A tyrosine near the C-terminus of the target, the FeoC domain-containing HTH-type transcriptional regulator from Legionellaceae, lay against three heavy-chain side chains of the starting antibody Fv. Every structure and binding outcome described here was computed, not measured.

Target sequence: MLLQIRDYIGRQGVVSTQQLAREFHLDLPALQPMLDLWVGKGIIRKCQEKANCQSTCFKCRIQSLEYYQYLS

Starting Fv: VH: QVQLLESGAELARPGASVKLSCKASGYTFTDYHMQWVRQRPGQGLEWIGAIYAEDGFTRYSQKFKGKATLTADTSSSTASMQLSSLASEDSAVYYCARSKLAMDYWGQGTSVTVSS VL: DIQMTQSPSSLSASLGGKVTITCKANQDIANGLAWYQHKPGKGPRLLIYYASTLQSGISSRFSGSGSGRDYSFSISNLEPEDAATYYCLQNFGKSLTFGGGTKLEIK

In silico complex, binder last:
């Protein structure tokens, strides 16, 4: 599961926690420790909350949704 | 001292394949991605792909899917790129670069020349 | 794919002067941008990453700024060794994309 989450983020480039929860059929409390591990290894980072972008991943700040970017 | 030593210049015929190598030293090879970038004559830099050295996870530019194949050998701390079905437009200088937050150390470049 | 428009494509400046180079993305890249210096016969050199963070060992004469889609890179107090081609690189999306480059000549 841990590697599959990393690989998915790497293929997408940027993902939301909602997208990850849906893809892996996990709730957010189960998902968060795995994301924290990859952040700690420097493989992903949390995106800035106030970033506004044209992509659907960063279109708006909605309800505590968080986005993660693959670092390579 | 971090060093990336790339393999020597290649001369190839159209349709052939070549394998370029990048030997890393001076850091923990498995902690970093290795990136590959090319520069065609008179052109800017183009990203090819990246490999995570620990387990071989790869990402590719869409342009280079099917053209480039990245591998990493942790026992020799060597990243490799195979270029297949070479054409004249593949003539370029090819760089490896390690990365964690950015590509902070680069090899010297390997020239590939594809001629009929 | 994220496209990067870098301008100008070339420029000429005097010793001791200041230059500014820009990169514009076709979407928000959330500061996922780096700046590189490239001289003939050598591998590129990282100057700035995450839009504004100076790489270790790089002179503070180099600076980066910007957010969203619009990013700038400046060199102050120009020195002869600053003659090079400069590239931005976005590393936010599925692919990494270089800008087209800016060739800087020192008069």
């Amino acid at each position: 599961m841990l590697l599959q989450i990393r690989d998915y983020i790497g293929r997408q480039g940027v993902v939301s926690t909602q997208q990850l929860a849906r893809e892996f059929h996990l709730d957010l409390p189960a998902l968060q420790p795995m994301l924290d591990l990859w952040v700690g290894k420097g493989i992903i980072r949390k995106c800035q909350e106030k970033a506004n972008c044209q992509s659907t991943c960063f279109k708006c700040r909605i309800q505590s949704l968080e986005y993660y970017q693959y670092l390579s | 001292q971090v060093q990336l030593l790339e393999s020597g210049a290649e001369l190839a015929r159209p349709g052939a394949s070549v394998k370029l190598s990048c030997k890393a030293s001076g850091y923990t090879f498995t902690d970093y991605h290795m990136q590959w970038v090319r520069q065609r004559p008179g052109q800017g830099l183009e990203w090819i792909g990246a490999i995570y050295a620990e387990d071989g996870f790869t990402r590719y530019s869409q342009k280079f899917k099917g053209k480039a194949t990245l591998t990493a050998d942790t026992s020799s701390s060597t990243a490799s790129m195979q270029l297949s079905s070479l054409a004249s437009e593949d003539s370029a200088v090819y760089y490896c670069a390690r990365s964690k937050l950015a590509m902070d150390y680069w090899g010297q470049g390997t020239s590939v020349t594809v001629s009929s | 794919d994220i496209q990067m428009t870098q301008s100008p494509s070339s420029l000429s400046a005097s010793l001791g002067g200041k230059v500014t180079i820009t990169c514009k993305a076709n979407q928000d890249i959330a500061n996922g941008l780096a700046w590189y210096q490239h001289k003939p016969g050598k591998g590129p050199r990282l100057l700035i990453y995450y839009a504004s963070t100076l790489q270790s060992g790089i002179s503070s004469r180099f600076s980066g700024s910007g957010s969203g889609r619009d990013y700038s890179f400046s060199i102050s107090n120009l020195e002869p060794e600053d003659a090079a081609t400069y590239y931005c690189l976005q590393n936010f999306g599925k692919s990494l994309t270089f800008g087209g480059g800016t060739k800087l000549e020192i008069k």

Binder residues carry H: (heavy) or L: (light), and target residues have no prefix. Numbering is sequential along each chain.

That tyrosine, Tyr70, met H:His33, H:Phe57 and H:Arg59. Nearby, H:Asp55 formed a salt bridge with Arg6, and the heavy chain hydrogen-bonded to the terminal Ser72. The light chain lay over the strand residues Val14, Arg45 and Gln69. Each round was built on the best design so far, the reference, and compared with it.

## Round 1: CDR-L3

With L:F92A and L:G93A, predicted affinity decreased sharply. L:Phe92 had rested on Val14 and Gln69, which alanine hardly reached, while L:93 only grazed Gly13 in either form. The pose shifted, separating L:Tyr50 from Arg45 and breaking the H:Arg59 bond to Gly10. Losing the ring plausibly removed an anchor, although neither substitution was isolated.

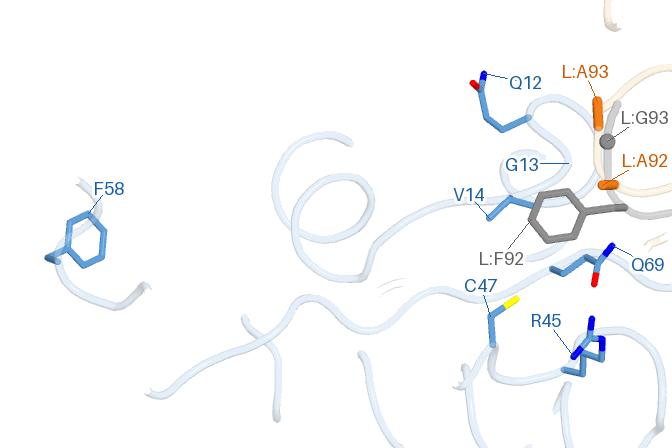
L:F92A and L:G93A, with old side chains gray, new ones orange, and target residues including Gly13, Val14 and Gln69 blue. These views use one predicted model apiece and draw its polar contacts as dashes; the text counts only contacts that most of the models share.

## Round 2: CDR-H2 and CDR-L1

H:Y52L and L:A30N together were predicted to stabilize the complex, and both entered the reference. Where L:Ala30 had only brushed Arg45, asparagine hydrogen-bonded to it through backbone and side chain, and also bonded to the Gln48 backbone. L:Phe92 gained contact with Cys47. H:Leu52 traded the tyrosine's packing against Ile43 for glancing contacts, so the new polar bonds seemed the likelier source of the gain.

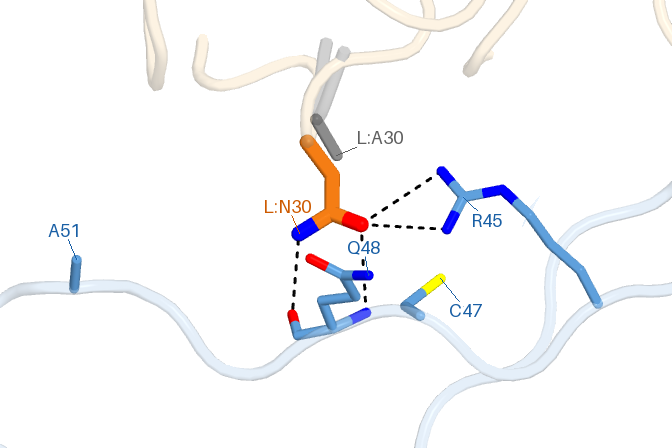
L:A30N beside the target's Arg45, Cys47 and Gln48.

## Round 3: CDR-H1 and CDR-L1

Adding H:Q35N and L:G32S increased predicted affinity, making this design the reference. L:Gly32 had made no stable contact, whereas serine's small hydroxyl bonded to both Arg45 and Gln69. H:His33 also gained a bond to the Leu71 backbone. These gains apparently outweighed the losses: the shorter H:Asn35 lacked glutamine's bond to the Ser72 backbone, H:Ser99 lost its own, and the L:Asn30 side chain released Arg45.

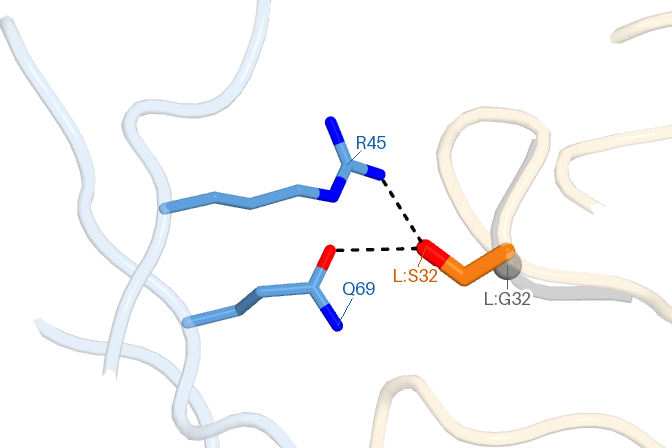
L:G32S with the target's Arg45 and Gln69.

## Round 4: CDR-H2 and CDR-L1

H:R59H, paired with the reversion L:S32G, was predicted to destabilize the complex severely. Histidine still lay against Gly10 and Tyr70 but lacked arginine's hydrogen bonds to the Gly10 backbone and Ser72. Glycine gave up the bonds to Arg45 and Gln69. Either loss could have mattered, and a restored bond from H:Ser99 to Ser72 did not compensate.

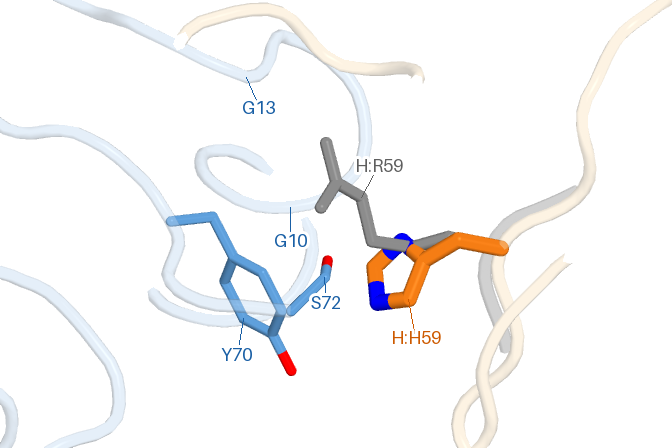
H:R59H near the target's Gly10, Tyr70 and Ser72.

## Round 5: CDR-H2

H:L52D alone caused a large decrease in predicted affinity. Leucine had nestled against Arg6 and Ile43, and the variant could not be placed reliably on the target. Despite the nearby arginine, a carboxylate was probably too costly to bury beside the nonpolar Ile43.

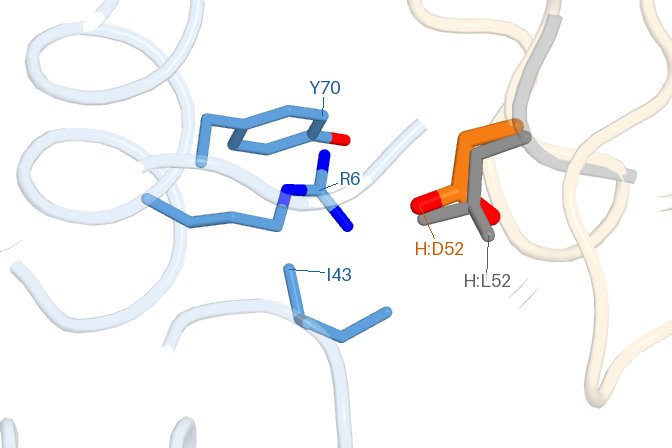
H:L52D laid onto the earlier pose, with the target's Arg6, Ile43 and Tyr70.

## Round 6: CDR-H2 and CDR-L1

After H:R59Y and L:D28E, predicted affinity fell steeply. No dependable binding geometry emerged, leaving the new contacts unknown. H:Arg59 had linked Gly10, Tyr70 and Ser72, while L:Asp28 had merely skimmed Lys50, so suspicion fell mainly on losing arginine's long, flexible hydrogen-bond donor.

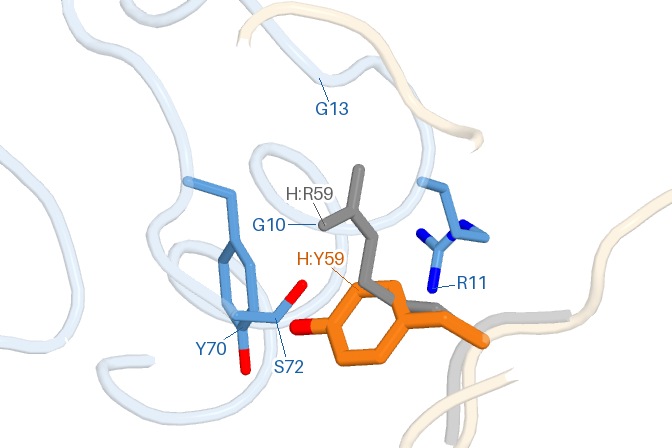
H:R59Y superimposed on the earlier pose, near the target's Gly10, Tyr70 and Ser72.

## Round 7: CDR-H2 and CDR-L3

Combining H:D55Y with L:F92G was predicted to destabilize the complex greatly. The first removed the charge that paired with Arg6, and the second removed the ring that covered Val14. The variant's placement was uncertain, and the two effects could not be separated.

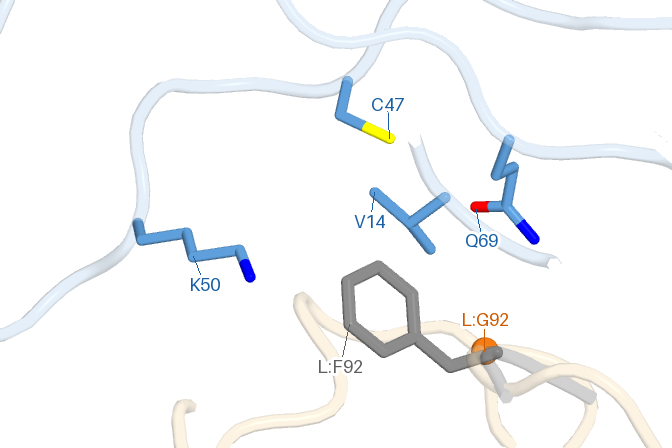
L:F92G overlaid on the earlier pose, with the target's Val14, Cys47 and Gln69.

## Round 8: CDR-H2 and CDR-L3

The isoleucine substitutions H:L52I and L:F92I decreased predicted affinity drastically. H:Leu52 had contacted Arg6 and Ile43, and L:Phe92 had contacted Val14, but the variant yielded no trustworthy pose. Both positions stayed hydrophobic, suggesting that shape also mattered and that a β-branched side chain fitted poorly in at least one.

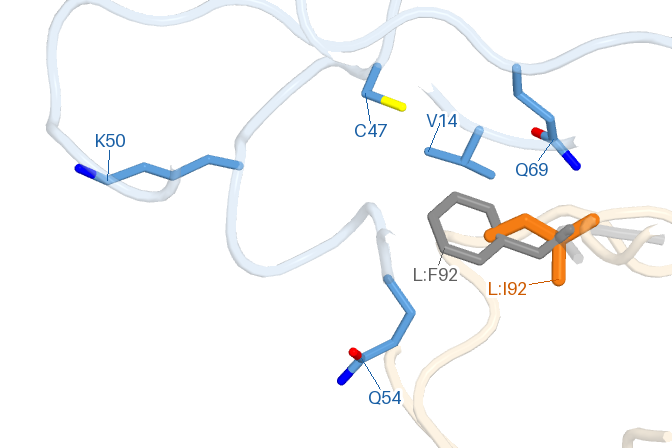
L:F92I with the target's Val14, Cys47 and Gln69.

## Round 9: CDR-H3 and CDR-L3

For H:S99K with L:L96V, the prediction was a much less stable complex. Both original residues had only brushed Ser72. Lysine now pressed against it and bonded to its backbone, valine made no lasting contact, and L:Asn30 regained its side-chain bond to Arg45. The contacts did not explain the decline, though burying a long, charged side chain may have been costly.

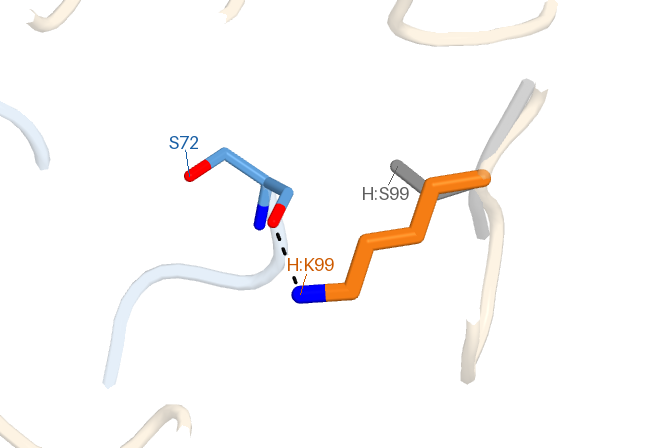
H:S99K next to the target's Ser72.

## Round 10: CDR-H3

On its own, H:K100L lowered predicted affinity by a wide margin. Lysine had sat loosely by Lys41, Gly42 and Leu71, whereas leucine met Tyr67 in a shifted pose. A nonpolar side chain here may have favored a different, poorer docking arrangement.

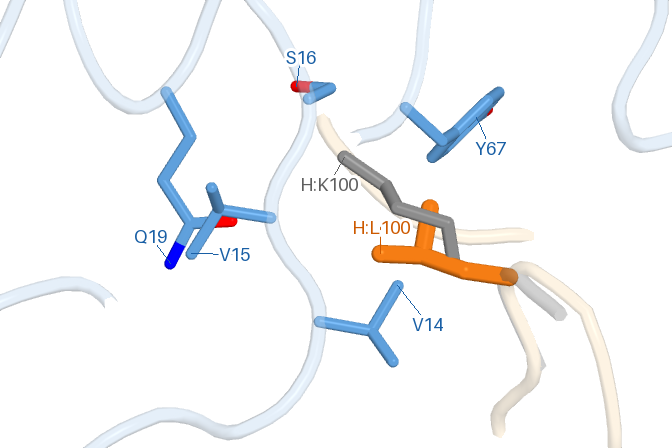
H:K100L with the old binder laid onto the new pose, near the target's Val14, Gln19 and Tyr67.

## Round 11: CDR-L1

L:S32I was predicted to destabilize the complex strongly. Isoleucine leaned on Gln69 but could not replace serine's hydrogen bonds to Arg45 and Gln69. L:Asn30 also lost its bond to the Gln48 backbone, although H:Ser99 regained one to Ser72. This single substitution pointed to a preference for a small polar residue at L:32.

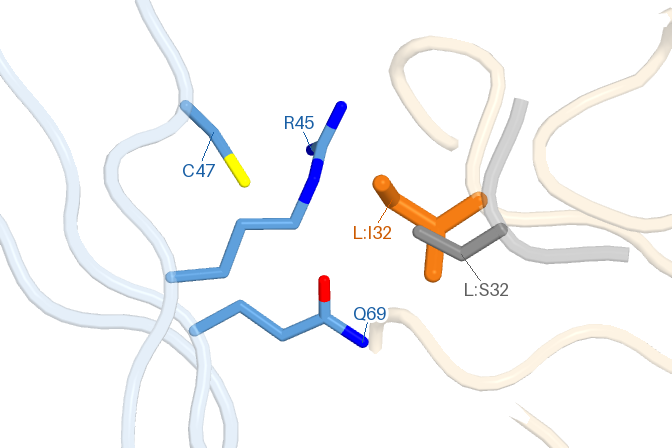
L:S32I facing the target's Arg45, Cys47 and Gln69.

## Round 12: CDR-H2

The reversion H:L52Y left predicted affinity essentially unchanged, and the reference kept leucine. Tyrosine lay against Ile43, where leucine had met both Ile43 and Arg6. Covering Ile43 with either seemed sufficient, which supported L:A30N as the useful half of round 2.

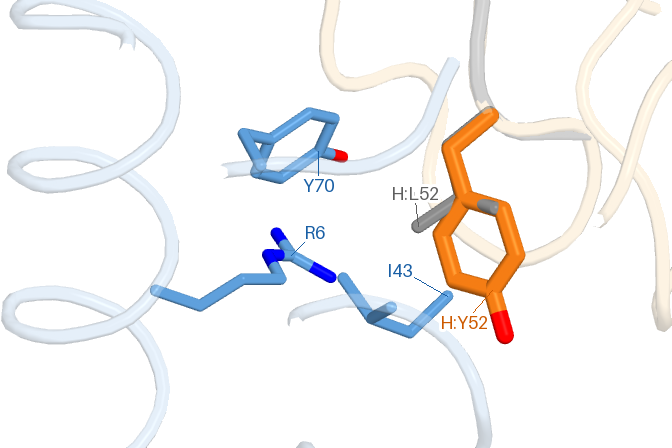
H:L52Y among the target's Arg6, Ile43 and Tyr70.

## Round 13: CDR-H3

With H:S99A, predicted affinity increased, and the substitution joined the reference. Serine and alanine each made only marginal contact with Ser72, so the contacts offered no explanation. Serine had lost its bond to the target in round 3, and removing an unsatisfied hydroxyl may have made the site cheaper to bury.

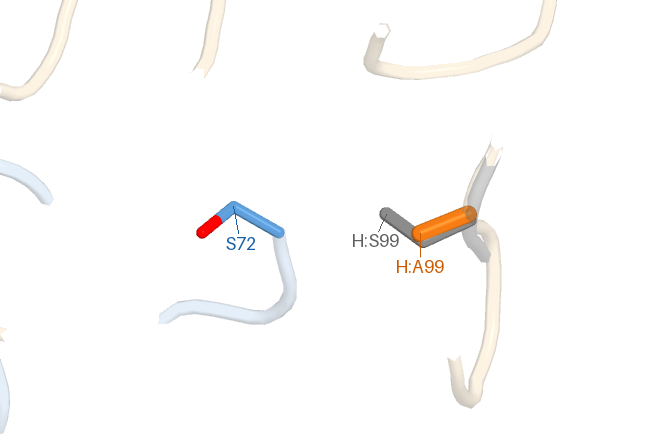
H:S99A beside the target's Ser72.

## Round 14: CDR-H1 and CDR-L3

H:H33N and L:F92W decreased predicted affinity and were not kept. Asparagine preserved histidine's contacts with Tyr70, Leu71 and Ser72, and tryptophan added Gln69 to phenylalanine's contacts with Val14 and Cys47. However, L:Asn30 lost its hold on Cys47 and the Gln48 backbone. The larger ring may have crowded it, though an effect of H:H33N could not be excluded.

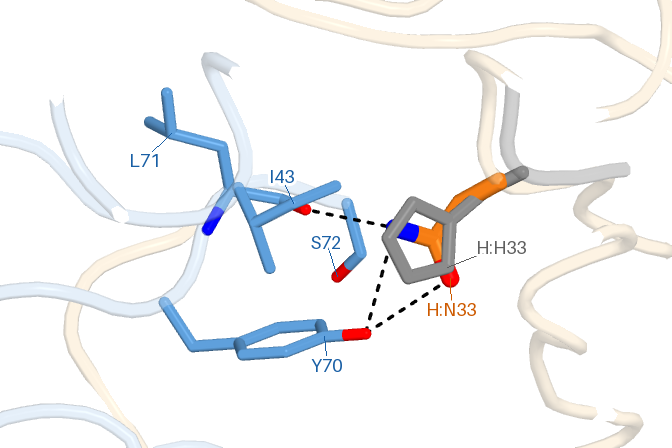
H:H33N with the target's Tyr70, Leu71 and Ser72.

## Round 15: CDR-H2 and CDR-H3

Together, H:D55K and H:L101R were predicted to destabilize the complex. Reversing the charge at H:55 exchanged the Arg6 salt bridge for contact with Leu3. H:Glu54 paired with Arg6 instead, perhaps softening the loss. H:Leu101 had grazed Leu71, but arginine found no consistent partner, and H:Lys100 lost a bond to the Lys41 backbone.

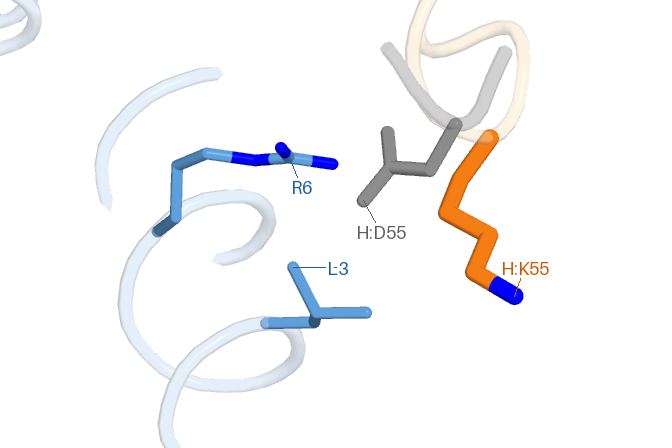
H:D55K near the target's Leu3 and Arg6.

## The final design and what the predictions favored

The best design came from round 13 and carried H:Q35N, H:Y52L, H:S99A, L:A30N and L:G32S. Its predicted affinity was far above that of the starting Fv, and its interface was modelled with confidence.

Final Fv: VH: QVQLLESGAELARPGASVKLSCKASGYTFTDYHMNWVRQRPGQGLEWIGAILAEDGFTRYSQKFKGKATLTADTSSSTASMQLSSLASEDSAVYYCARAKLAMDYWGQGTSVTVSS VL: DIQMTQSPSSLSASLGGKVTITCKANQDINNSLAWYQHKPGKGPRLLIYYASTLQSGISSRFSGSGSGRDYSFSISNLEPEDAATYYCLQNFGKSLTFGGGTKLEIK

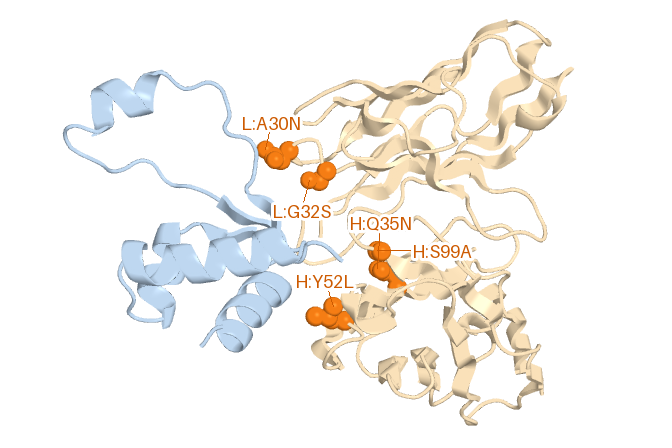
The final complex, with the target pale blue, the binder pale orange and side chains differing from the start as orange spheres.

On the light chain, the predictions favored compact hydrogen-bonding residues facing Arg45, Gln48 and Gln69: asparagine at L:30 and serine at L:32. Phenylalanine at L:92 covered Val14 and Cys47, and every design that replaced it fared worse, though always with a second substitution.

On the heavy chain, they favored H:His33, H:Phe57 and H:Arg59 around Tyr70, with the arginine bridging Gly10 and Ser72. They also favored an acid at H:55 for Arg6, leucine or tyrosine at H:52 over Ile43, alanine at H:99, and lysine at H:100 beside the Lys41 backbone.

The clearest things to avoid were aspartate at H:52, isoleucine at L:32 and leucine at H:100. Paired substitutions also argued against replacing H:Arg59 or H:Asp55, or putting lysine at H:99. Extra contacts alone did not guarantee higher predicted affinity.